# Fitting a minibinder to a patch of rings and positive charges

How do you cover a surface that is both greasy and charged? This site on a DUF2218 domain-containing protein from Tardiphaga sp. mixes phenylalanines and histidines with lysines and arginines. A binder has to shelter the rings while leaving polar groups within reach of water or a partner.

The target sequence: METPQAHTTRAVIKTAHGSRYLQQLCKHWSHKFETTFDLYEGRVILTIGDVNLSARPDHLVVQLNARTAQDLQTLREVLISHVDRFAFRETLLYDWDL

The starting design, a helical minibinder of 80 residues: SNISLEEFERELNRKYGGEFSLSSYSEKQREIAIEIIEFANELYEAGLSDEEIRANVRDLWGDYEFDVHEDLLEEFLRSR

Here is the predicted structure of the unmutated complex.
């Protein structure tokens, strides 16, 4: 039986610097987690779930997948704290679809 | 990715005016060192204090990596 990631959420973040944050985050996590990325797309597989990022000139899309609602909430908090530190010159608004 | 670490050491010393030495670092430690110093420089250019820079680096990389790279970070801060 497959054990799919059953809990997901997605945010669109308006920013001109999405590719920069995507690359900074993925490079940072690549030392500990399975990570693939380029200027426009990124995927990181953490212990509690996975993160997918898509960067466009005017926004960054983040999709989170986890096996439990608690892991999803933890993953969301971890994602926000890391991206906010890279985005120290601006305040990001995470428009989550939940 | 294969990085010429001797080249990065020379570039760090040239670019940031320090006496950095990465020869005792593993390849992974050298890659992290470069990321830490580049991030610290971004914070410095944005006007953050030395204490704020230390706190942000520790928060992102955690205590272990901070301790491994602390002498390098202090050399960067001193040479500013």
């Amino acid at each position: 039986m497959e054990t799919p990631q059953a809990h997901t959420t997605r945010a669109v973040i308006k920013t001109a610097h999405g590719s920069r944050y995507l690359q900074q985050l993925c490079k940072h996590w690549s030392h500990k987690f399975e990570t693939t990325f380029d200027l426009y797309e990124g995927r990181v597989i953490l212990t509690i779930g996975d993160v997918n990022l898509s960067a466009r000139p005017d926004h960054l899309v983040v999709q989170l997948n986890a096996r439990t609602a608690q892991d999803l909430q933890t993953l969301r908090e971890v994602l926000i704290s890391h991206v906010d530190r890279f985005a120290f010159r601006e305040t990001l608004l995470y428009d989550w679809d939940l | 990715s294969n990085i010429s670490l001797e080249e990065f050491e020379r570039e760090l010393n040239r670019k940031y005016g320090g006496e950095f030495s990465l020869s005792s670092y593993s390849e992974k430690q050298r890659e992290i060192a470069i990321e830490i110093i580049e991030f610290a420089n971004e914070l410095y250019e944005a006007g953050l204090s030395d204490e704020e820079i230390r706190a942000n680096v520790r928060d992102l990389w955690g205590d272990y990596e901070f301790d491994v790279h602390e002498d390098l970070l202090e050399e960067f801060l001193r040479s500013r």

Every structure and every shift in binding here comes from computation, not experiment. In each step, a script mutates the best design so far, so mutated residues always belong to the binder.

## Helices 2 and 3 and the target's phenylalanines

Problem 1: What happens when Leu60, in helix 3, changes to Tyr?

Solution: Predicted binding is greatly reduced. Leu60 nestles against target His82, Arg85 and Phe86 and makes a backbone hydrogen bond to target His28. The variant cannot be placed reliably, perhaps because tyrosine's long, rigid ring overfills that space.

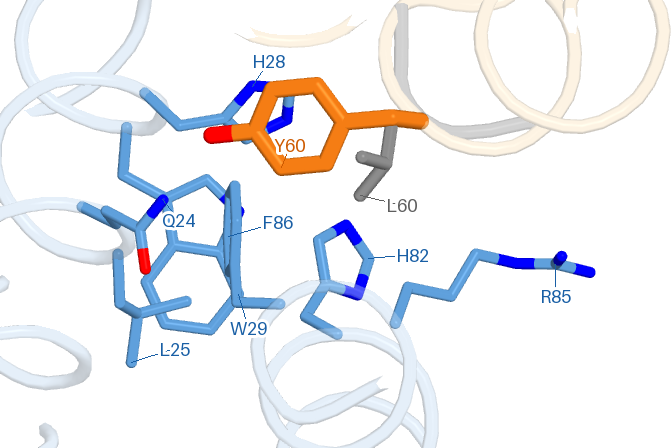
Leu60 to Tyr, overlaid on the earlier pose near target His28, His82, Arg85 and Phe86, with the old side chain gray, the new one orange and target residues blue. These views use one predicted model apiece and draw its polar contacts as dashes; the text follows the consensus of the predictions, so the two can differ.

Problem 2: What about Glu31 to Asn, Glu42 to Asp and Asp50 to Ala?

Solution: Together they reduce predicted binding. In helix 2, Glu42 rests on target Phe88 and Glu31 grazes target His31, while Asp50 in helix 3 has no lasting contact. The variant's binding geometry is uncertain, and no single mutation can be blamed.

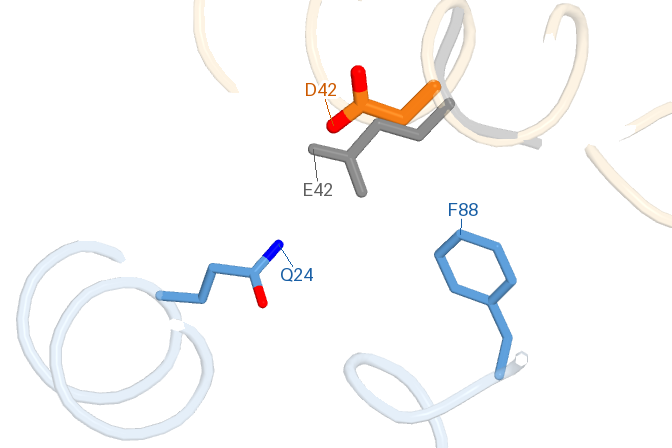
Glu42 to Asp beside target Gln24 and Phe88.

Problem 3: How does Leu43 to Val, in helix 2, fare?

Solution: Predicted binding is greatly improved, and Val43 is carried forward. Both side chains touch target Phe88, so the new contacts lie elsewhere. Binder Phe39 reaches target Arg85, Glu42 gains a backbone hydrogen bond to target Arg89, and Asp63 forms a salt bridge with target Lys32. The shorter valine may let the surrounding surfaces settle together.

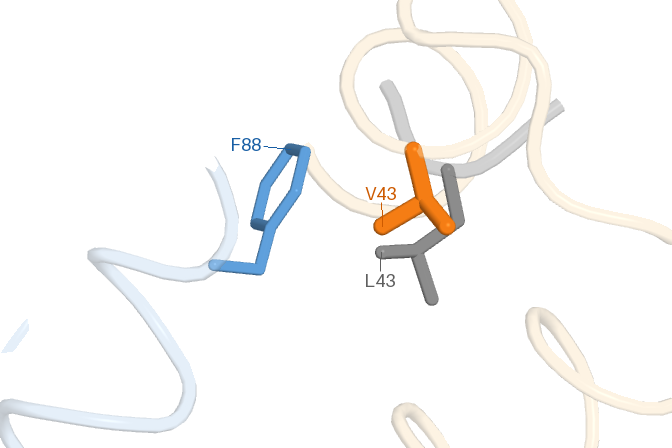
Leu43 to Val against target Phe88.

## Along helix 2, from target His31 to Arg89

Problem 4: What does Ile32 to Ala do?

Solution: It sharply reduces predicted binding. Ile32 lies against target His31, and with alanine no dependable complex emerges. A lone methyl group is probably too short to support the histidine ring.

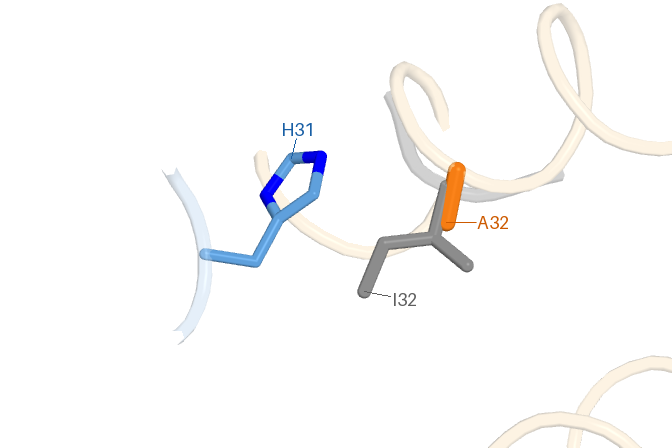
Ile32 to Ala, overlaid on the earlier pose beside target His31.

Problem 5: How do Ile32 to Glu, Asp59 to Ser and Leu60 to Ala work together?

Solution: Predicted binding is much reduced, with no clear docking arrangement. Ile32 and Leu60 offer hydrocarbon to target rings, including His31 and Phe86 respectively, while Asp59 pairs with target Arg85. Giving up both nonpolar surface and a complementary charge plausibly explains the drop.

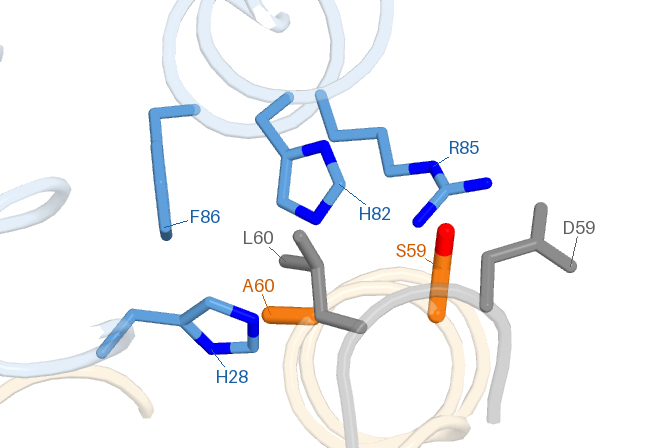
Leu60 to Ala and Asp59 to Ser near target His28, His82, Arg85 and Phe86.

Problem 6: And Ile32 to Gln, Glu42 to Ala and Ala46 to Asp?

Solution: These also greatly reduce predicted binding and leave the binder's position unresolved. Alanine cannot keep Glu42's salt bridge with target Arg89. The other mutations put polar groups where Ile32 meets target His31 and Ala46 meets target Phe88, and burying such groups is generally costly.

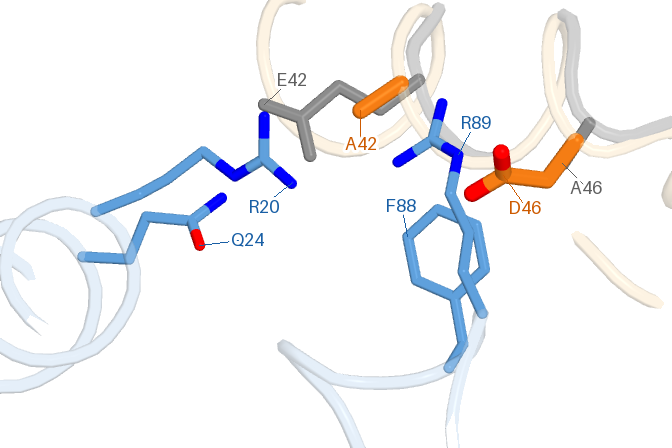
Glu42 to Ala and Ala46 to Asp, overlaid near target Phe88 and Arg89.

Problem 7: What follows from Glu42 to Asp, Glu51 to Asp and Asn56 to Lys?

Solution: Predicted binding is improved, and all three join Val43 in the best design so far. Asp42 preserves the contacts with target Phe88 and Arg89, salt bridge included. In helix 3, position 51 stays out of steady contact, and position 56 goes from brushing target Arg85 to brushing Phe88.

Binder Trp61 now reaches target Phe86, and Asp59 trades its salt bridge to target Arg85 for a backbone hydrogen bond. Meanwhile, Phe39 leaves target Arg85 and Leu60 leaves target His82. This suggests a small repositioning that no one mutation can claim.

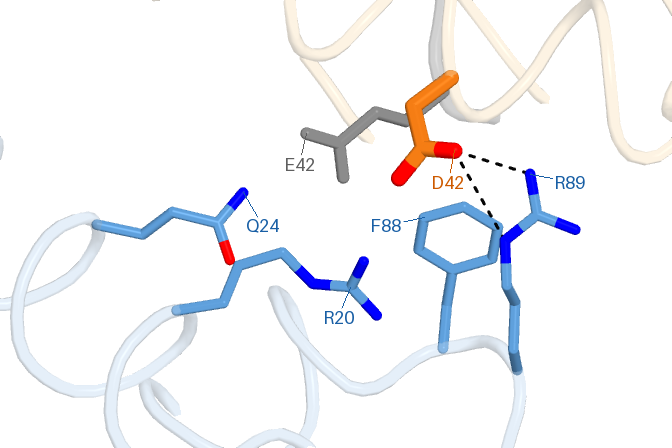
Glu42 to Asp among target Arg20, Gln24, Phe88 and Arg89.

## Around target His28 and His31

Problem 8: What comes of Ser21 to Asp, Trp61 to Phe and His69 to Tyr?

Solution: The combination reduces predicted binding. Positions 21 and 69 make no steady contact before or after. Trp61, in helix 3, spans target His28 and Phe86, whereas phenylalanine reaches only His28.

Elsewhere, binder Glu35 shifts its packing from target His31 to His28, and Asp42 gains a hydrogen bond to target Gln24. Binder Asp59 and Tyr64 lose hydrogen bonds to target Arg85 and His28, respectively.

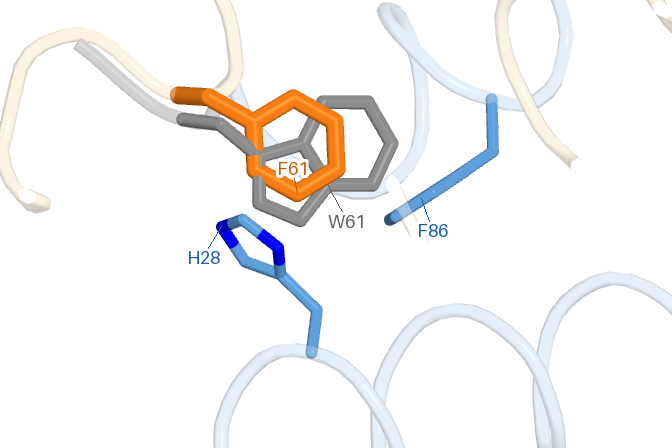
Trp61 to Phe beside target His28 and Phe86.

Problem 9: How does the design respond to Glu35 to Arg, Lys56 to Met and Leu60 to Gln?

Solution: Predicted binding is steeply reduced, and no reliable fit is found. Glu35 touches target Lys27 and hydrogen-bonds to target His31, so arginine may bring like charges together. Glutamine makes Leu60's nonpolar contact polar, while Lys56 has little contact to lose.

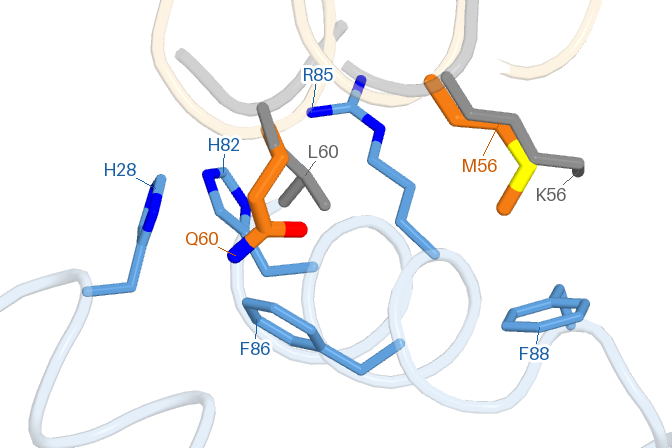
Leu60 to Gln and Lys56 to Met, overlaid near target His28, Arg85, Phe86 and Phe88.

Problem 10: What is the effect of Ile3 to Leu, Glu31 to Asn and Val68 to Phe?

Solution: Predicted binding is essentially unchanged, and the mutations are not kept. Positions 3 and 68, in helices 1 and 4, have no steady target partner either way. Position 31 only skims target His31 with either side chain.

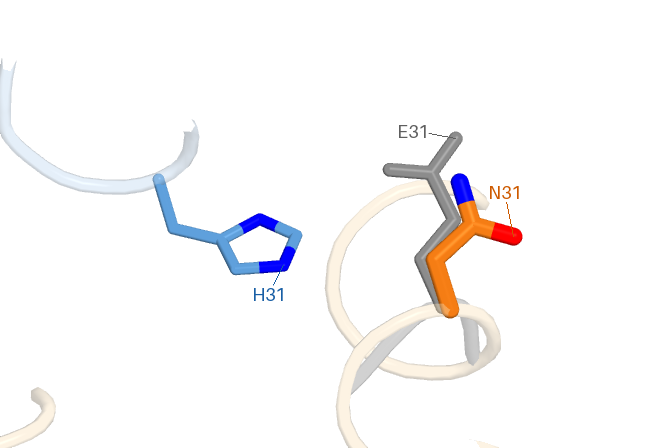
Glu31 to Asn near target His31.

Problem 11: What does Trp61 to Phe do alone?

Solution: It greatly reduces predicted binding. The smaller ring again keeps target His28 and loses Phe86, and a restored salt bridge from binder Asp59 to target Arg85 does not compensate. Tryptophan's broad indole seems necessary to span both rings. The contacts do not clearly explain the milder loss in step 8.

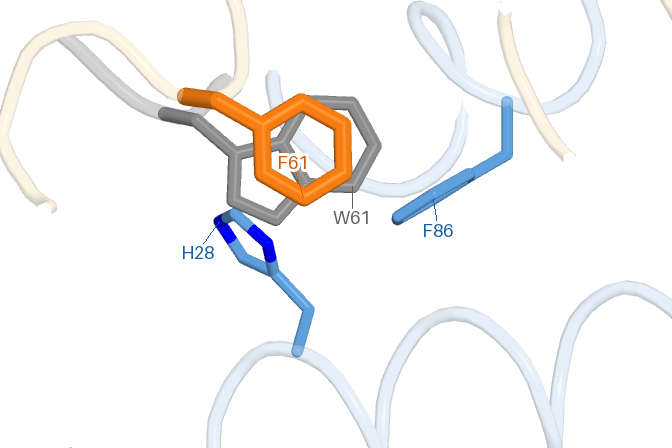
Trp61 to Phe with target His28 and Phe86.

Problem 12: And Glu31 to Asn alone?

Solution: Predicted binding stays about the same, so Glu31 remains. Either residue makes only glancing contact with target His31. Since Asn31 is tolerated and Asp42 belongs to an improved design, the loss in step 2 may reflect Asp50 to Ala, the combination, or the earlier sequence background.

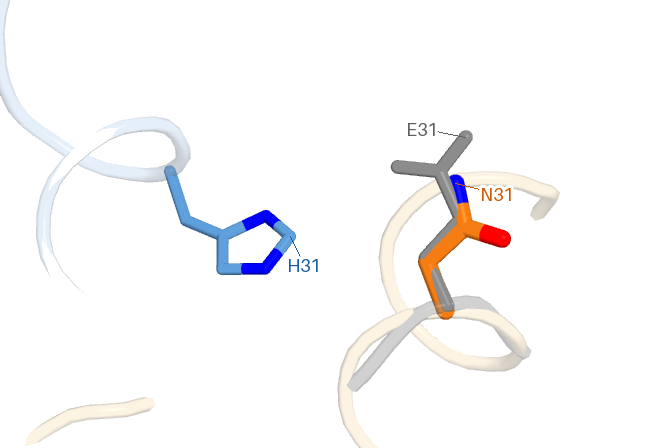
Glu31 to Asn alongside target His31.

## The binder's loops and their neighbors

Problem 13: What happens with Ala46 to Gly, Leu48 to Gln and Asp63 to Ile?

Solution: A large reduction in predicted binding follows, with no convincing placement. Isoleucine cannot replace Asp63's salt bridge to target Lys32. Glycine removes the methyl group touching target Phe88 and may loosen helix 2, while Leu48 only brushes that ring.

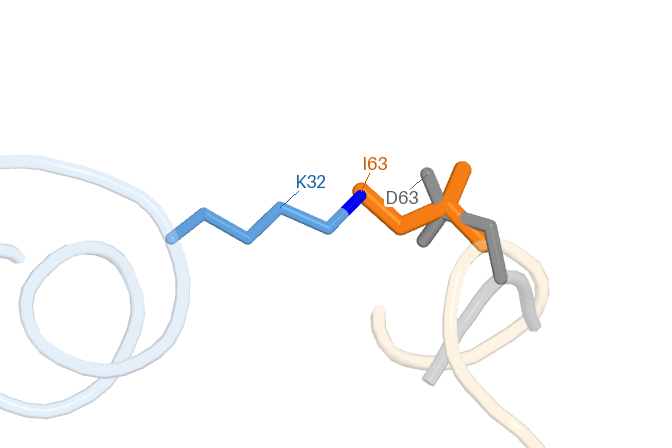
Asp63 to Ile, overlaid beside target Lys32.

Problem 14: How about Glu35 to Ser, Asp42 to Asn and Asp63 to Ala?

Solution: Predicted binding is strongly reduced, and the modelled complex becomes uncertain. These acids face target Lys27, Arg89 and Lys32, respectively, with the latter two in salt bridges. Charge complementarity probably matters, although this step cannot rank the pairings.

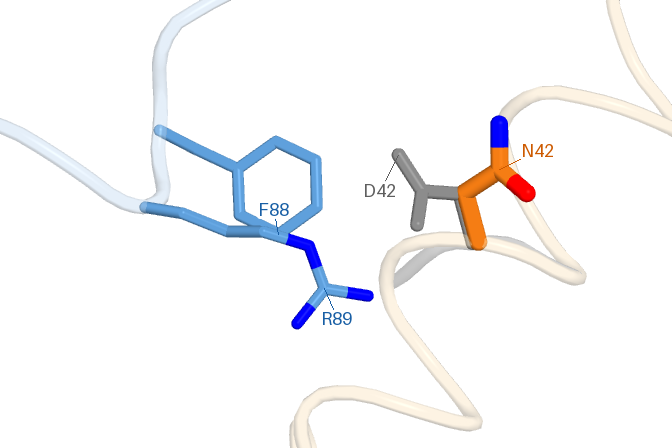
Asp42 to Asn, overlaid near target Phe88 and Arg89.

Problem 15: Where do Ile32 to Leu, Phe39 to Asn and Tyr64 to Trp lead?

Solution: They lead to greatly reduced predicted binding and no settled orientation. Tyr64, in a loop, lies against target His28, His31 and Lys32 and hydrogen-bonds to His28, an arrangement tryptophan may not reproduce. Asparagine also removes Phe39's ring from target Phe86 and Phe88, and leucine changes the shape facing target His31.

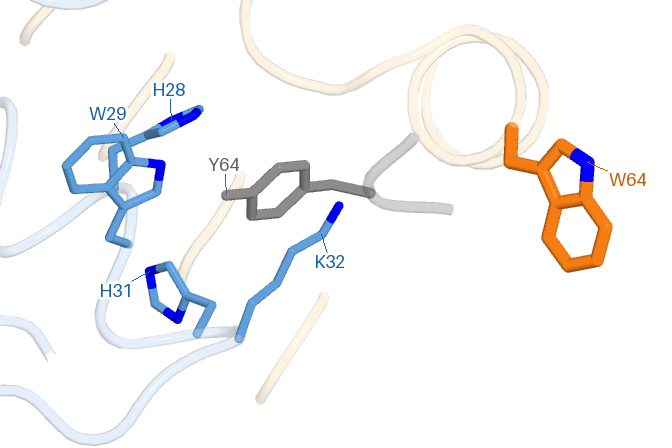
Tyr64 to Trp, overlaid among target His28, Trp29, His31 and Lys32.

Problem 16: What about Glu31 to Val, Ile32 to Leu and Tyr64 to Glu?

Solution: Again predicted binding is heavily reduced, without a trustworthy complex. Glutamate could complement target Lys32, but it lacks Tyr64's flat surface for the target histidines. Both this step and the previous one include Leu32, so the loss cannot be pinned on position 64.

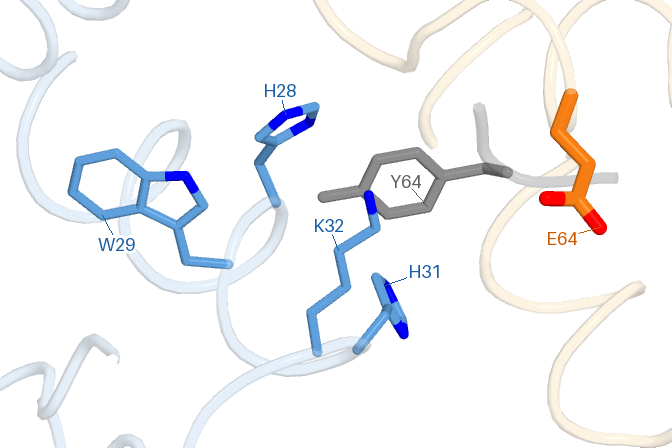
Tyr64 to Glu, overlaid among target His28, Trp29, His31 and Lys32.

## The surroundings of target Phe88

Problem 17: What does the loop mutation Leu48 to Lys do?

Solution: It leaves predicted binding roughly unchanged and is not adopted. Leucine's faint contact with target Phe88 disappears, which suggests it contributes little.

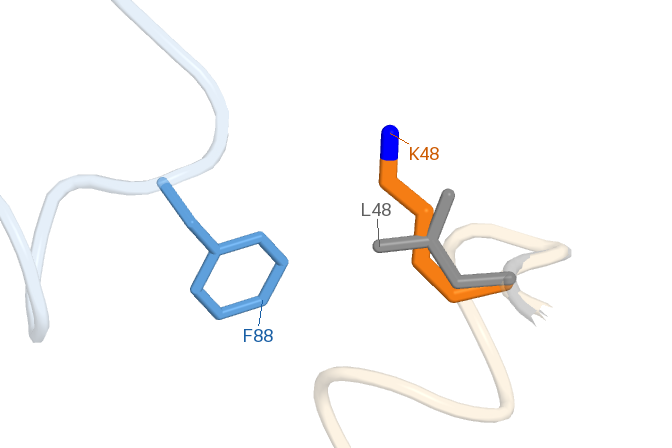
Leu48 to Lys near target Phe88.

Problem 18: How do Lys28 to Ser, Asp42 to Ile and Trp61 to Thr fare?

Solution: Predicted binding is severely reduced, and the binder has no well-defined position. Lys28 leans on target His31 and hydrogen-bonds to its backbone, probably beyond serine's reach. Isoleucine cannot pair with target Arg89, and threonine is far smaller than the indole spanning target His28 and Phe86.

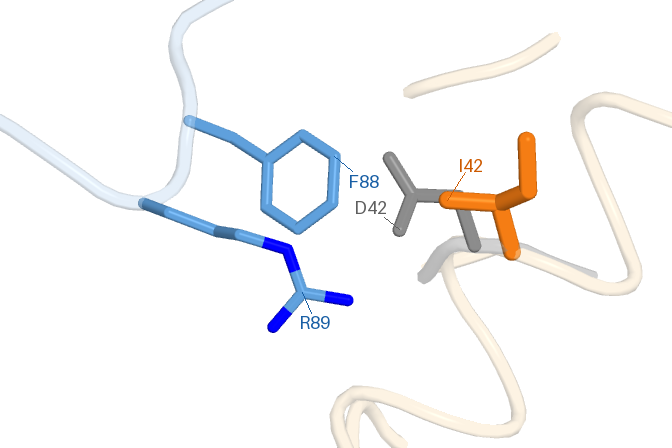
Asp42 to Ile, overlaid beside target Phe88 and Arg89.

Problem 19: What is the result of Phe39 to Leu, in helix 2?

Solution: The swap greatly reduces predicted binding. Phe39 sits against target Phe86 and Phe88, and the leucine variant finds no reliable fit. Being hydrophobic is apparently not enough here, so the ring's size and flatness probably matter.

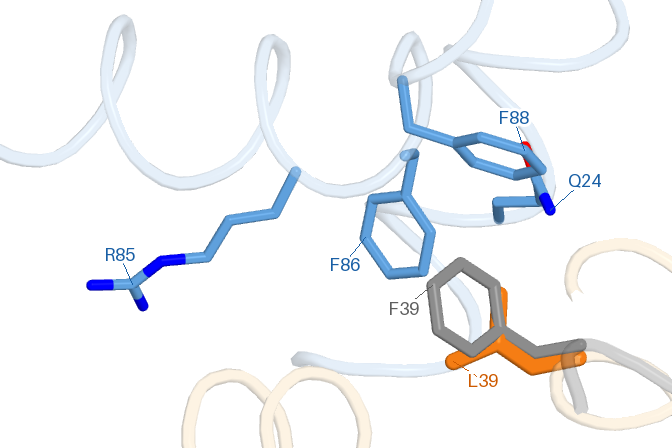
Phe39 to Leu, overlaid near target Gln24, Arg85, Phe86 and Phe88.

## The whole interface

The best design overall comes from step 7 and carries Glu42 to Asp, Leu43 to Val, Glu51 to Asp and Asn56 to Lys. Its predicted binding is greatly improved over the start, and its interface is modelled with confidence.

The final sequence: SNISLEEFERELNRKYGGEFSLSSYSEKQREIAIEIIEFANDVYEAGLSDDEIRAKVRDLWGDYEFDVHEDLLEEFLRSR

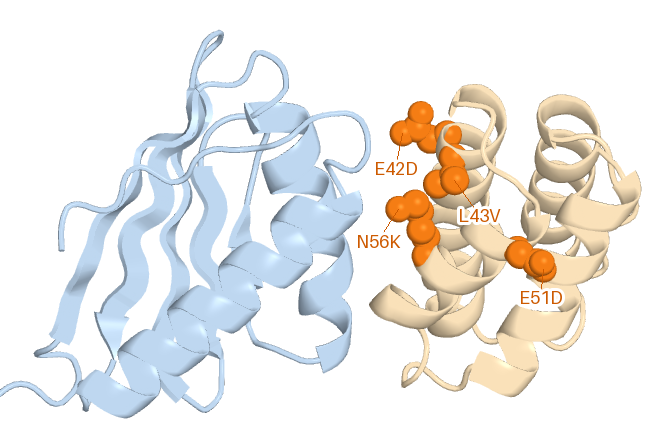
The final complex, with the target pale blue, the binder pale orange and side chains that differ from the start as orange spheres.

The predictions favor closely fitted nonpolar side chains on the target's rings. Single mutations support Ile32 over alanine against target His31, Phe39 over leucine against target Phe86 and Phe88, and Trp61 over phenylalanine across target His28 and Phe86. Bigger is not always favored, since valine outperforms leucine at binder position 43 and leucine outperforms tyrosine at 60.

With less certainty, combined mutations point to acids at binder positions 35, 42 and 63, facing target Lys27, Arg89 and Lys32. They also favor keeping binder Lys28, Ala46, Asp59 and Tyr64, while positions 3, 31, 48 and 68 tolerate some change. The moves to avoid, by these predictions, are shrinking the interface aromatics, crowding position 60, making nonpolar contacts polar and stripping away the acids that meet the target's positive charges.